Editing a minibinder against a DUF2200 domain-containing protein

The target, a DUF2200 domain-containing protein or possibly one domain of it: MNKATNHNERIRTMTFASVYPHYVAKIEKKGRTKAELHQVITWLTGYDEADILRHIRENSTFETFFAEATLNPNASLITGVICGYRVEEIEDPLTQQVRYLDKLVDELAKGRKMEKILRAS

The starting minibinder, 67 residues long: NSQEEEEEAEQQRLGKRLEELFDAFLENGEKLSEEEKAEAKRIYREMMERFGSGSEIYAVFLQKLDQ

Modelled complex:
């Protein structure tokens, strides 16, 4: 199995709940709020608060988390580098979706205005 | 411009190396040498501090390194 396949498989089996506290910690360290994080998640996935909490409670894998989501059609406007990869160049759909979320969380942490984070066409 | 291209190339190099360390960690029963642990922590810190572009997926990895 090549490195790209290992990476994609690893993401498929990781859980949203295992990463969620790290998202919270990252943005709160920079003065943003959990409510703003949820706003970003809602924009990307269509999930309301109850949906987000359910996926945490049920320990959903990222595969399940994104399979049940209604991905925002403007997600494709998310570009740039996150953790060494250009998001728009990622071929594996699930890996790309997870990196979309990573990128938006990073933008929150950098103090970007919400209206710029939540892409409008 | 060439400065922006060099920064992106450096970011990509660091991200690739961190991913290699994470793969090794999982393949070796969630173990790394002390040198590899130090390298992984340094790379992640550099990515966050210089580029602001760390994935919180790797925060889970780094947390496990201290187990």
């Amino acid at each position: 199995m090549n490195k790209a396949t290992n990476h994609n498989e690893r993401i498929r089996t990781m859980t949203f709940a295992s990463v969620y506290p790290h998202y919270v910690a990252k943005i709160e360290k920079k003065g943003r709020t959990k409510a703003e994080l949820h706003q970003v998640i809602t924009w990307l996935t269509g999930y309301d608060e109850a949906d987000i909490l359910r996926h945490i409670r049920e320990n959903s894998t990222f595969e399940t988390f994104f399979a049940e989501a209604t991905l925002n059609p403007n997600a494709s406007l998310i570009t740039g580098v996150i953790c060494g990869y250009r998001v728009e160049e990622i071929e594996d759909p699930l890996t790309q979706q997870v990196r979309y979320l990573d990128k938006l969380v990073d933008e929150l942490a950098k103090g970007r205005k919400m209206e710029k984070i939540l892409r409008a066409s | 411009n060439s400065q922006e291209e060099e920064e992106e190339a450096e970011q990509q190099r660091l991200g690739k190396r961190l991913e290699e360390l994470f793969d090794a960690f999982l393949e070796n029963g969630e173990k790394l040498s002390e040198e590899e642990k130090a390298e992984a922590k340094r790379i992640y810190r550099e990515m966050m501090e210089r580029f602001g572009s760390g994935s919180e997926i790797y925060a889970v990895f780094l947390q496990k390194l201290d187990q």

The site combined a helical face of the target, including H7, R10, M14, H22 and K26, with a loop from V81 to R86 and the nearby helical residues R99 and D102. The binder's first helix ran from that loop to R10, its second touched C83 and K26, and its third lay on the helical face. The binder loop leading into the third helix sat beside target C83. All structures and outcomes here came from prediction, and no affinity was measured.

For the first mutant, S53Y, the predicted outcome was a loss of affinity against the starting design, which served as the baseline. S53, in the binder loop, had shared a backbone hydrogen bond with target C83. The mutant could not be placed reliably, so crowding by the much larger tyrosine was only an inference.

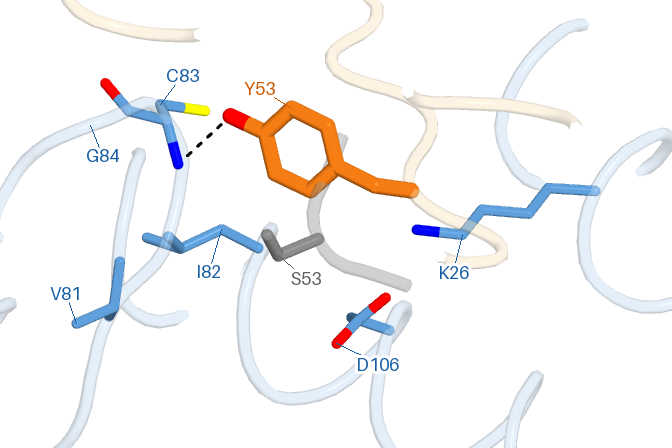
S53Y with target K26, V81, I82, C83, G84 and D106, showing the old side chain in gray, the new in orange and the target residues in blue. Each close-up shows one of several predicted models, with close polar atoms joined by dashes; the text counts only contacts that most of the models share.

Predicted affinity with D23T and Y58G was compromised. In the binder's first helix, D23 had formed a salt bridge with target R10, while Y58 in the third had rested on target C83. No dependable complex emerged. Losing the charge, losing the ring or putting flexible glycine in a helix could each have been responsible.

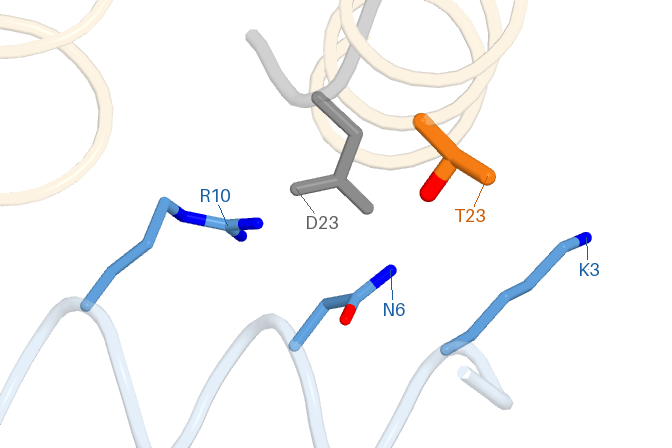
D23T with target K3, N6 and R10.

With E19A and A59V applied, modelled binding was maintained. Alanine in the first helix still touched target Y85 but gave up the glutamate's hydrogen bonds to H7 and Y85 and its salt bridge to R10. Valine in the third helix kept the contact with target H22, and binder F22 picked up target H7. The polar contacts of E19 looked dispensable, unless the other changes compensated. Neither edit was kept.

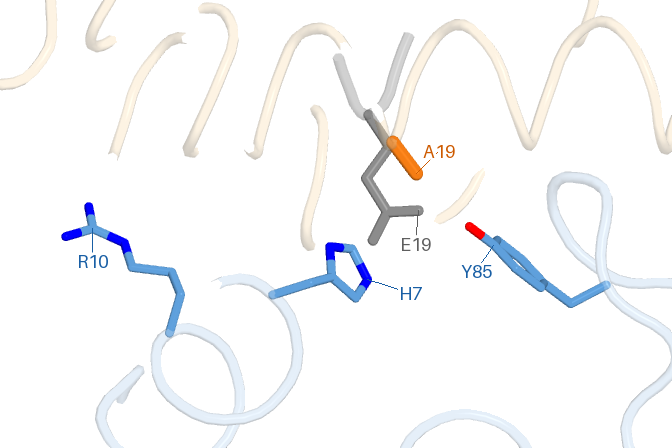
E19A with target H7, R10 and Y85.

Once S53Y was paired with Y58W, binding was expected to decrease relative to the baseline. Both binder positions had contacted target C83, and both grew bulkier, leaving no convincing bound arrangement. Since S53Y had been unfavorable alone, this said little about the tryptophan.

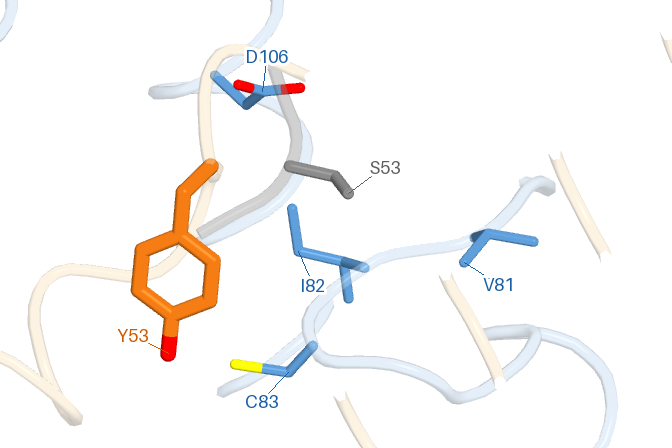
S53Y with target V81, I82, C83 and D106.

The next mutant modelled was G54D with V60I, and it appeared to impair binding. The backbone of G54 in the binder loop had hydrogen-bonded to target K26, and V60 in the third helix had sat against target M14, S18 and V19. The mutant's placement was uncertain. The loop may have needed glycine's freedom, or isoleucine may have lacked room.

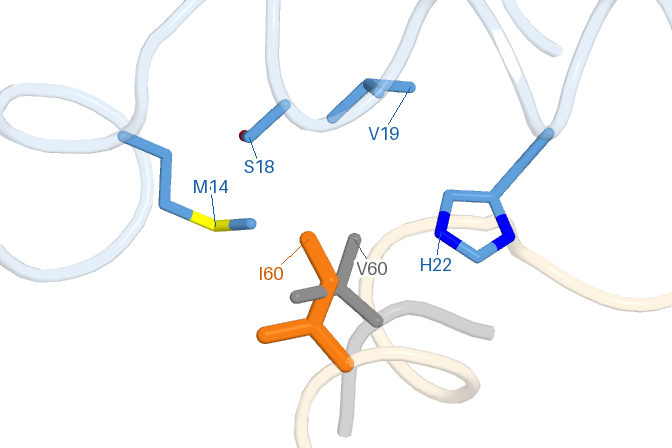
V60I with target M14, S18, V19 and H22.

With E56K and I57T, predicted binding went down. At the start of the binder's third helix, E56 had lain against target H22 and Y23 and paired with K26, while I57 had met target I11, M14 and V98. One edit reversed a charge beside a lysine and the other made a hydrophobic side chain smaller and more polar. Either could have hurt, and there was no trustworthy structure to consult.

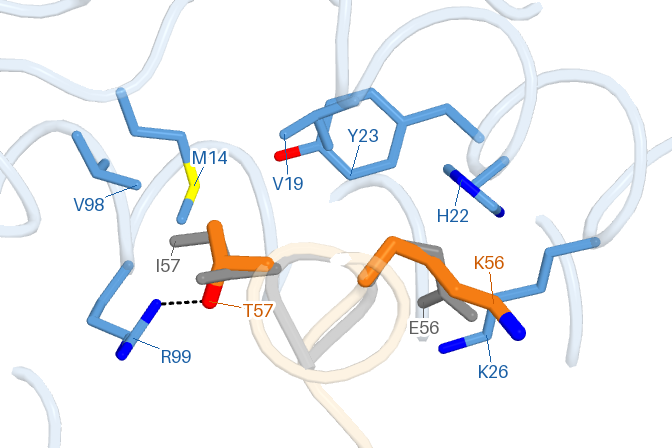
I57T and E56K with target M14, V19, H22, Y23, K26, V98 and R99.

For E20I, the prediction was no change in affinity. This first-helix glutamate had only grazed target K3, and isoleucine found no consistent partner, as suited a position at the rim. Binder F22 again gained target H7, without evident benefit. The starting design remained the baseline.

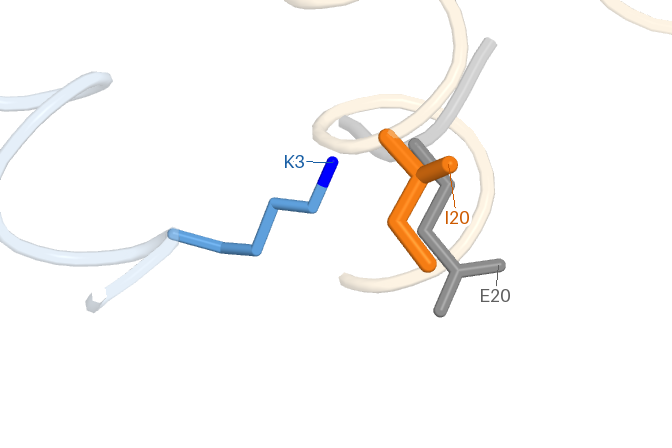
E20I with target K3.

Computed affinity for Q11R with S55P was compromised. Q11 in the binder's first helix had just brushed target V81 and G84, whereas S55 in the loop had touched target C83 and hydrogen-bonded to R99 and D102. Proline removed the hydroxyl and constrained the backbone, a plausible cause, but the complex was too uncertain to exclude the arginine.

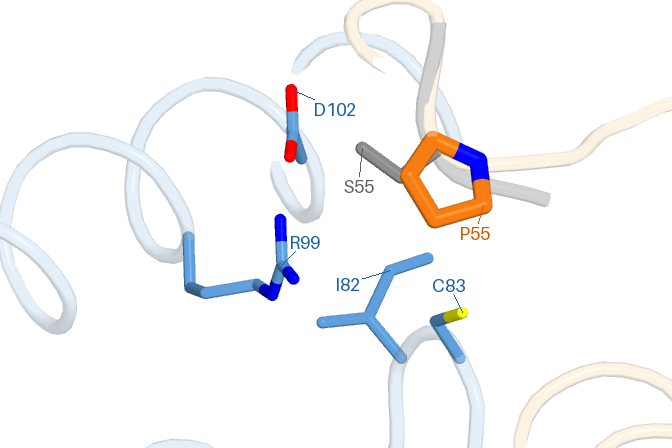
S55P with target I82, C83, R99 and D102.

With E19D and I57Y in place, binding was predicted to hold steady. The shorter aspartate kept the salt bridge to target R10 and the hydrogen bond to Y85. Tyrosine retained target I11 and M14, traded V98 for H7 and R99, and hydrogen-bonded to R10, while binder Q12 came off target G84. There was apparently room for a ring at binder position 57, but the pair brought no net gain and was not kept.

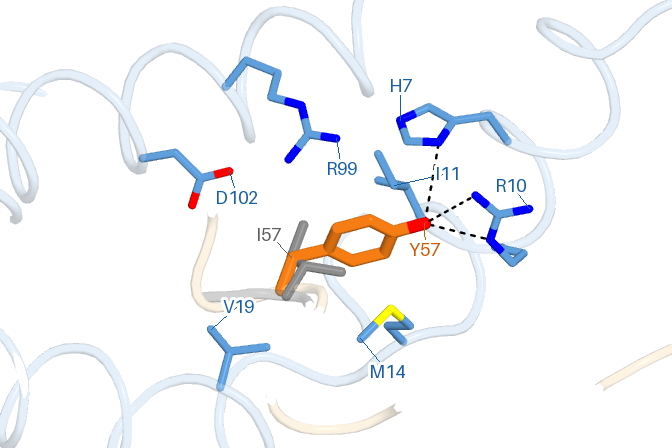
I57Y with target H7, R10, I11, M14, V19, R99 and D102.

Once L26Y and E56A were introduced, binding was expected to increase relative to the baseline. Tyrosine in the first helix lay against target R10, as leucine had. Alanine kept target H22 and Y23 but lost K26, salt bridge included. Binder F22 and D23 both gained target H7, the latter with a hydrogen bond, and binder Q12 left target G84. An aromatic ring can pair well with arginine's flat, charged end, and alanine favors a helix and avoids the cost of burying a charge, so either edit could have helped. Both entered the new baseline.

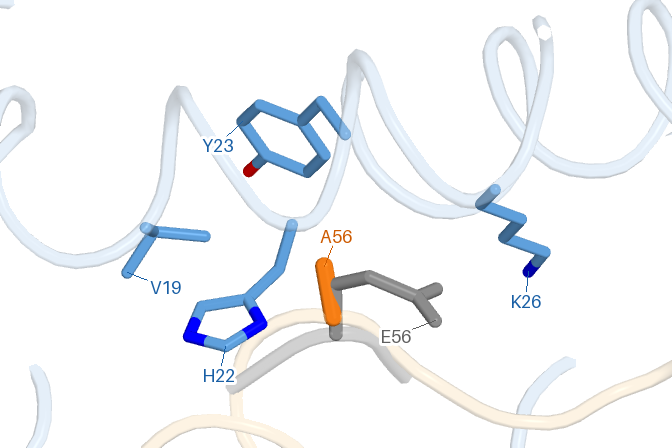
E56A with target V19, H22, Y23 and K26.

Modelled on that baseline, D23L with Y26E appeared to impair binding. Leucine touched target N6 in place of the aspartate's hydrogen bond to H7 and salt bridge to R10. Glutamate still lay against R10 but formed no replacement bridge. Binder E19 gained a hydrogen bond to target H7, and binder I57 lost target V19. Moving the acid one helical turn, at the expense of the ring, seemed a poor exchange.

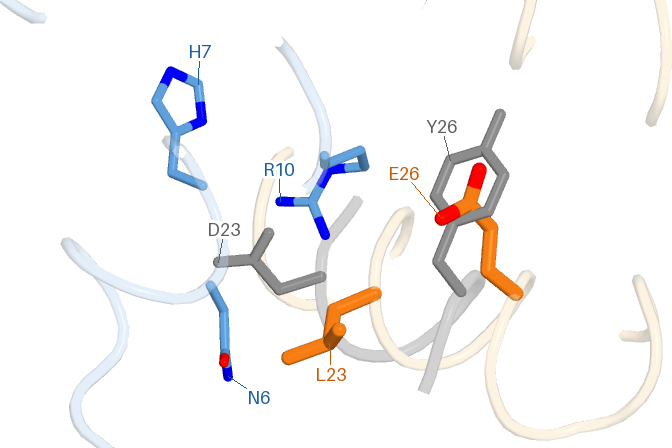
D23L and Y26E with target N6, H7 and R10.

With S55L alone, predicted binding went up sharply. Leucine gave up the serine's hydrogen bonds to target R99 and D102 and instead nestled against both, along with C83. Charged side chains have nonpolar stems, and covering these may have been worth more than hydrogen bonds that competed with water. Binder Q11 also settled against target G84 and hydrogen-bonded to the backbone of C83 and G84. The gain came although binder S53 lost its backbone-to-backbone bond with target C83, and binder A56 and I57 lost target H22 and V19, respectively. This mutant became the baseline.

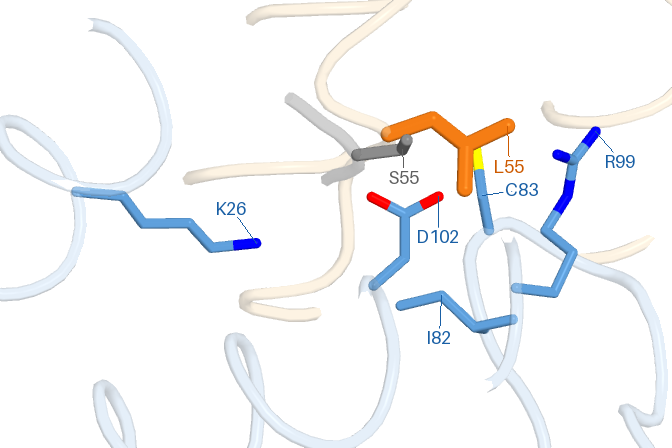
S55L with target K26, I82, C83, R99 and D102.

For M47Q with Y58F, the predicted outcome was a large loss of affinity. M47 in the binder's second helix and Y58 in its third had both pressed on target C83. Glutamine scarcely reached it, and phenylalanine held no lasting target contact. Binder Q11 lost its hydrogen bonds to the target loop, and binder M48 left target K26. New contacts from binder Q12, L55 and V60 to target G84, I82 and M14 did not compensate. The enclosure of C83 seemed to matter, though the two edits could not be separated.

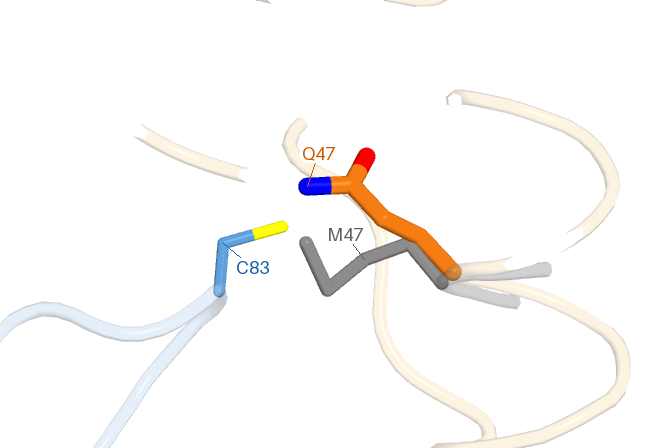
M47Q with target C83.

Predicted affinity for Q12Y with F22Y, both in the first helix, was compromised. Y12 made fuller contact than glutamine had, covering target G84 and Y85. Y22 kept target H7 and R10 but lost M14, and binder I57 lost target F62. The added hydroxyl at binder position 22 may have suited the nonpolar patch poorly, although Y12 could also have contributed.

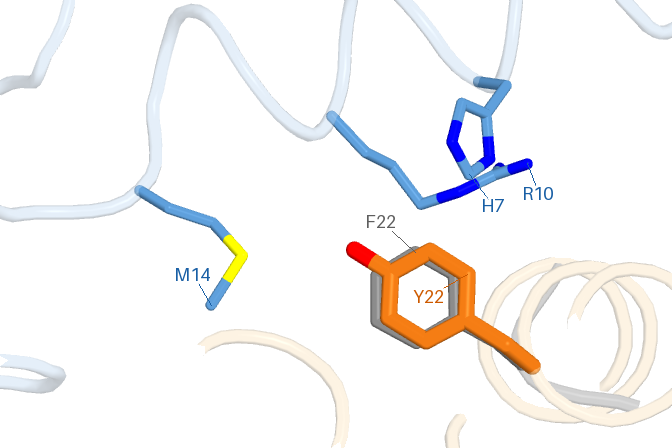
F22Y with target H7, R10 and M14.

With S53H applied, modelled binding was greatly reduced. In this baseline the serine had hydrogen-bonded to target D106 and to the backbone of C83. Histidine kept a bond to C83 and touched I82 but lost D106, while binder Q11 withdrew from target G84 and binder M48 from target K26. Together with S53Y, this suggested that the loop needed a small residue here to seat properly.

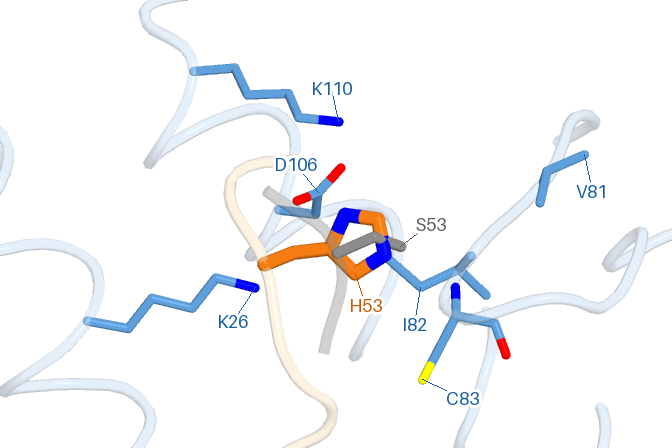
S53H with target K26, V81, I82, C83, D106 and K110.

Once F22Y was combined with M48F, binding was expected to fall far below the baseline. Y22 again lost target M14. Phenylalanine in the second helix kept target K26 and added K29, and binder Q12 and L55 gained target G84 and I82, but binder Q11 lost its hold on C83 and G84. The ring at position 48 may have shifted the binder, though neither edit was tested alone.

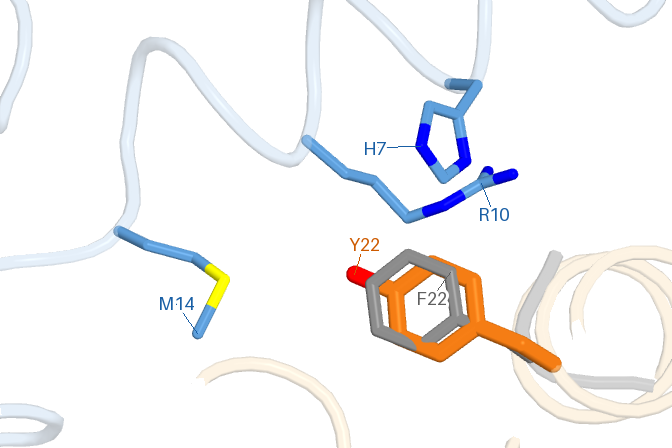
F22Y with target H7, R10 and M14.

The best design therefore carried L26Y, S55L and E56A. It was predicted to bind far better than the start, with a confidently modelled interface.

Its sequence: NSQEEEEEAEQQRLGKRLEELFDAFYENGEKLSEEEKAEAKRIYREMMERFGSGLAIYAVFLQKLDQ

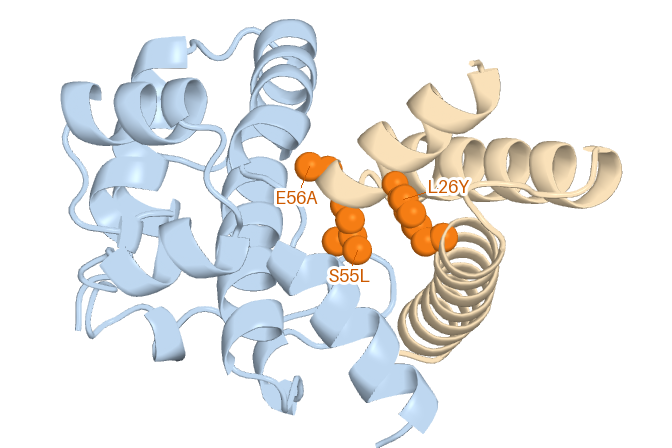
The whole final complex, with the target in pale blue, the binder in pale orange and the side chains changed by L26Y, S55L and E56A as orange spheres.

Overall, the predictions favored a close fit around target C83 and G84. The clearest preferences were in the binder loop: leucine at 55, against target C83, R99 and D102, and a small hydrogen-bonding serine at 53. Binder M47 and Y58 flanked C83, and binder Q11 bonded to the target backbone, losing its bond to G84 in every large decline. On the helical face, where the evidence came from paired edits, the favored binder had F22 and a hydrophobic residue at 57 against target M14, an acid at 23 and tyrosine at 26 beside target R10, and compact A56 and V60 by target V19. Binder positions 19, 20 and 59 tolerated the edits tried. The predictions argued against rings at 53 and, less directly, against replacing G54, putting proline at 55 or lysine at 56, adding a hydroxyl to F22, removing the acid at 23, or loosening the packing around target C83.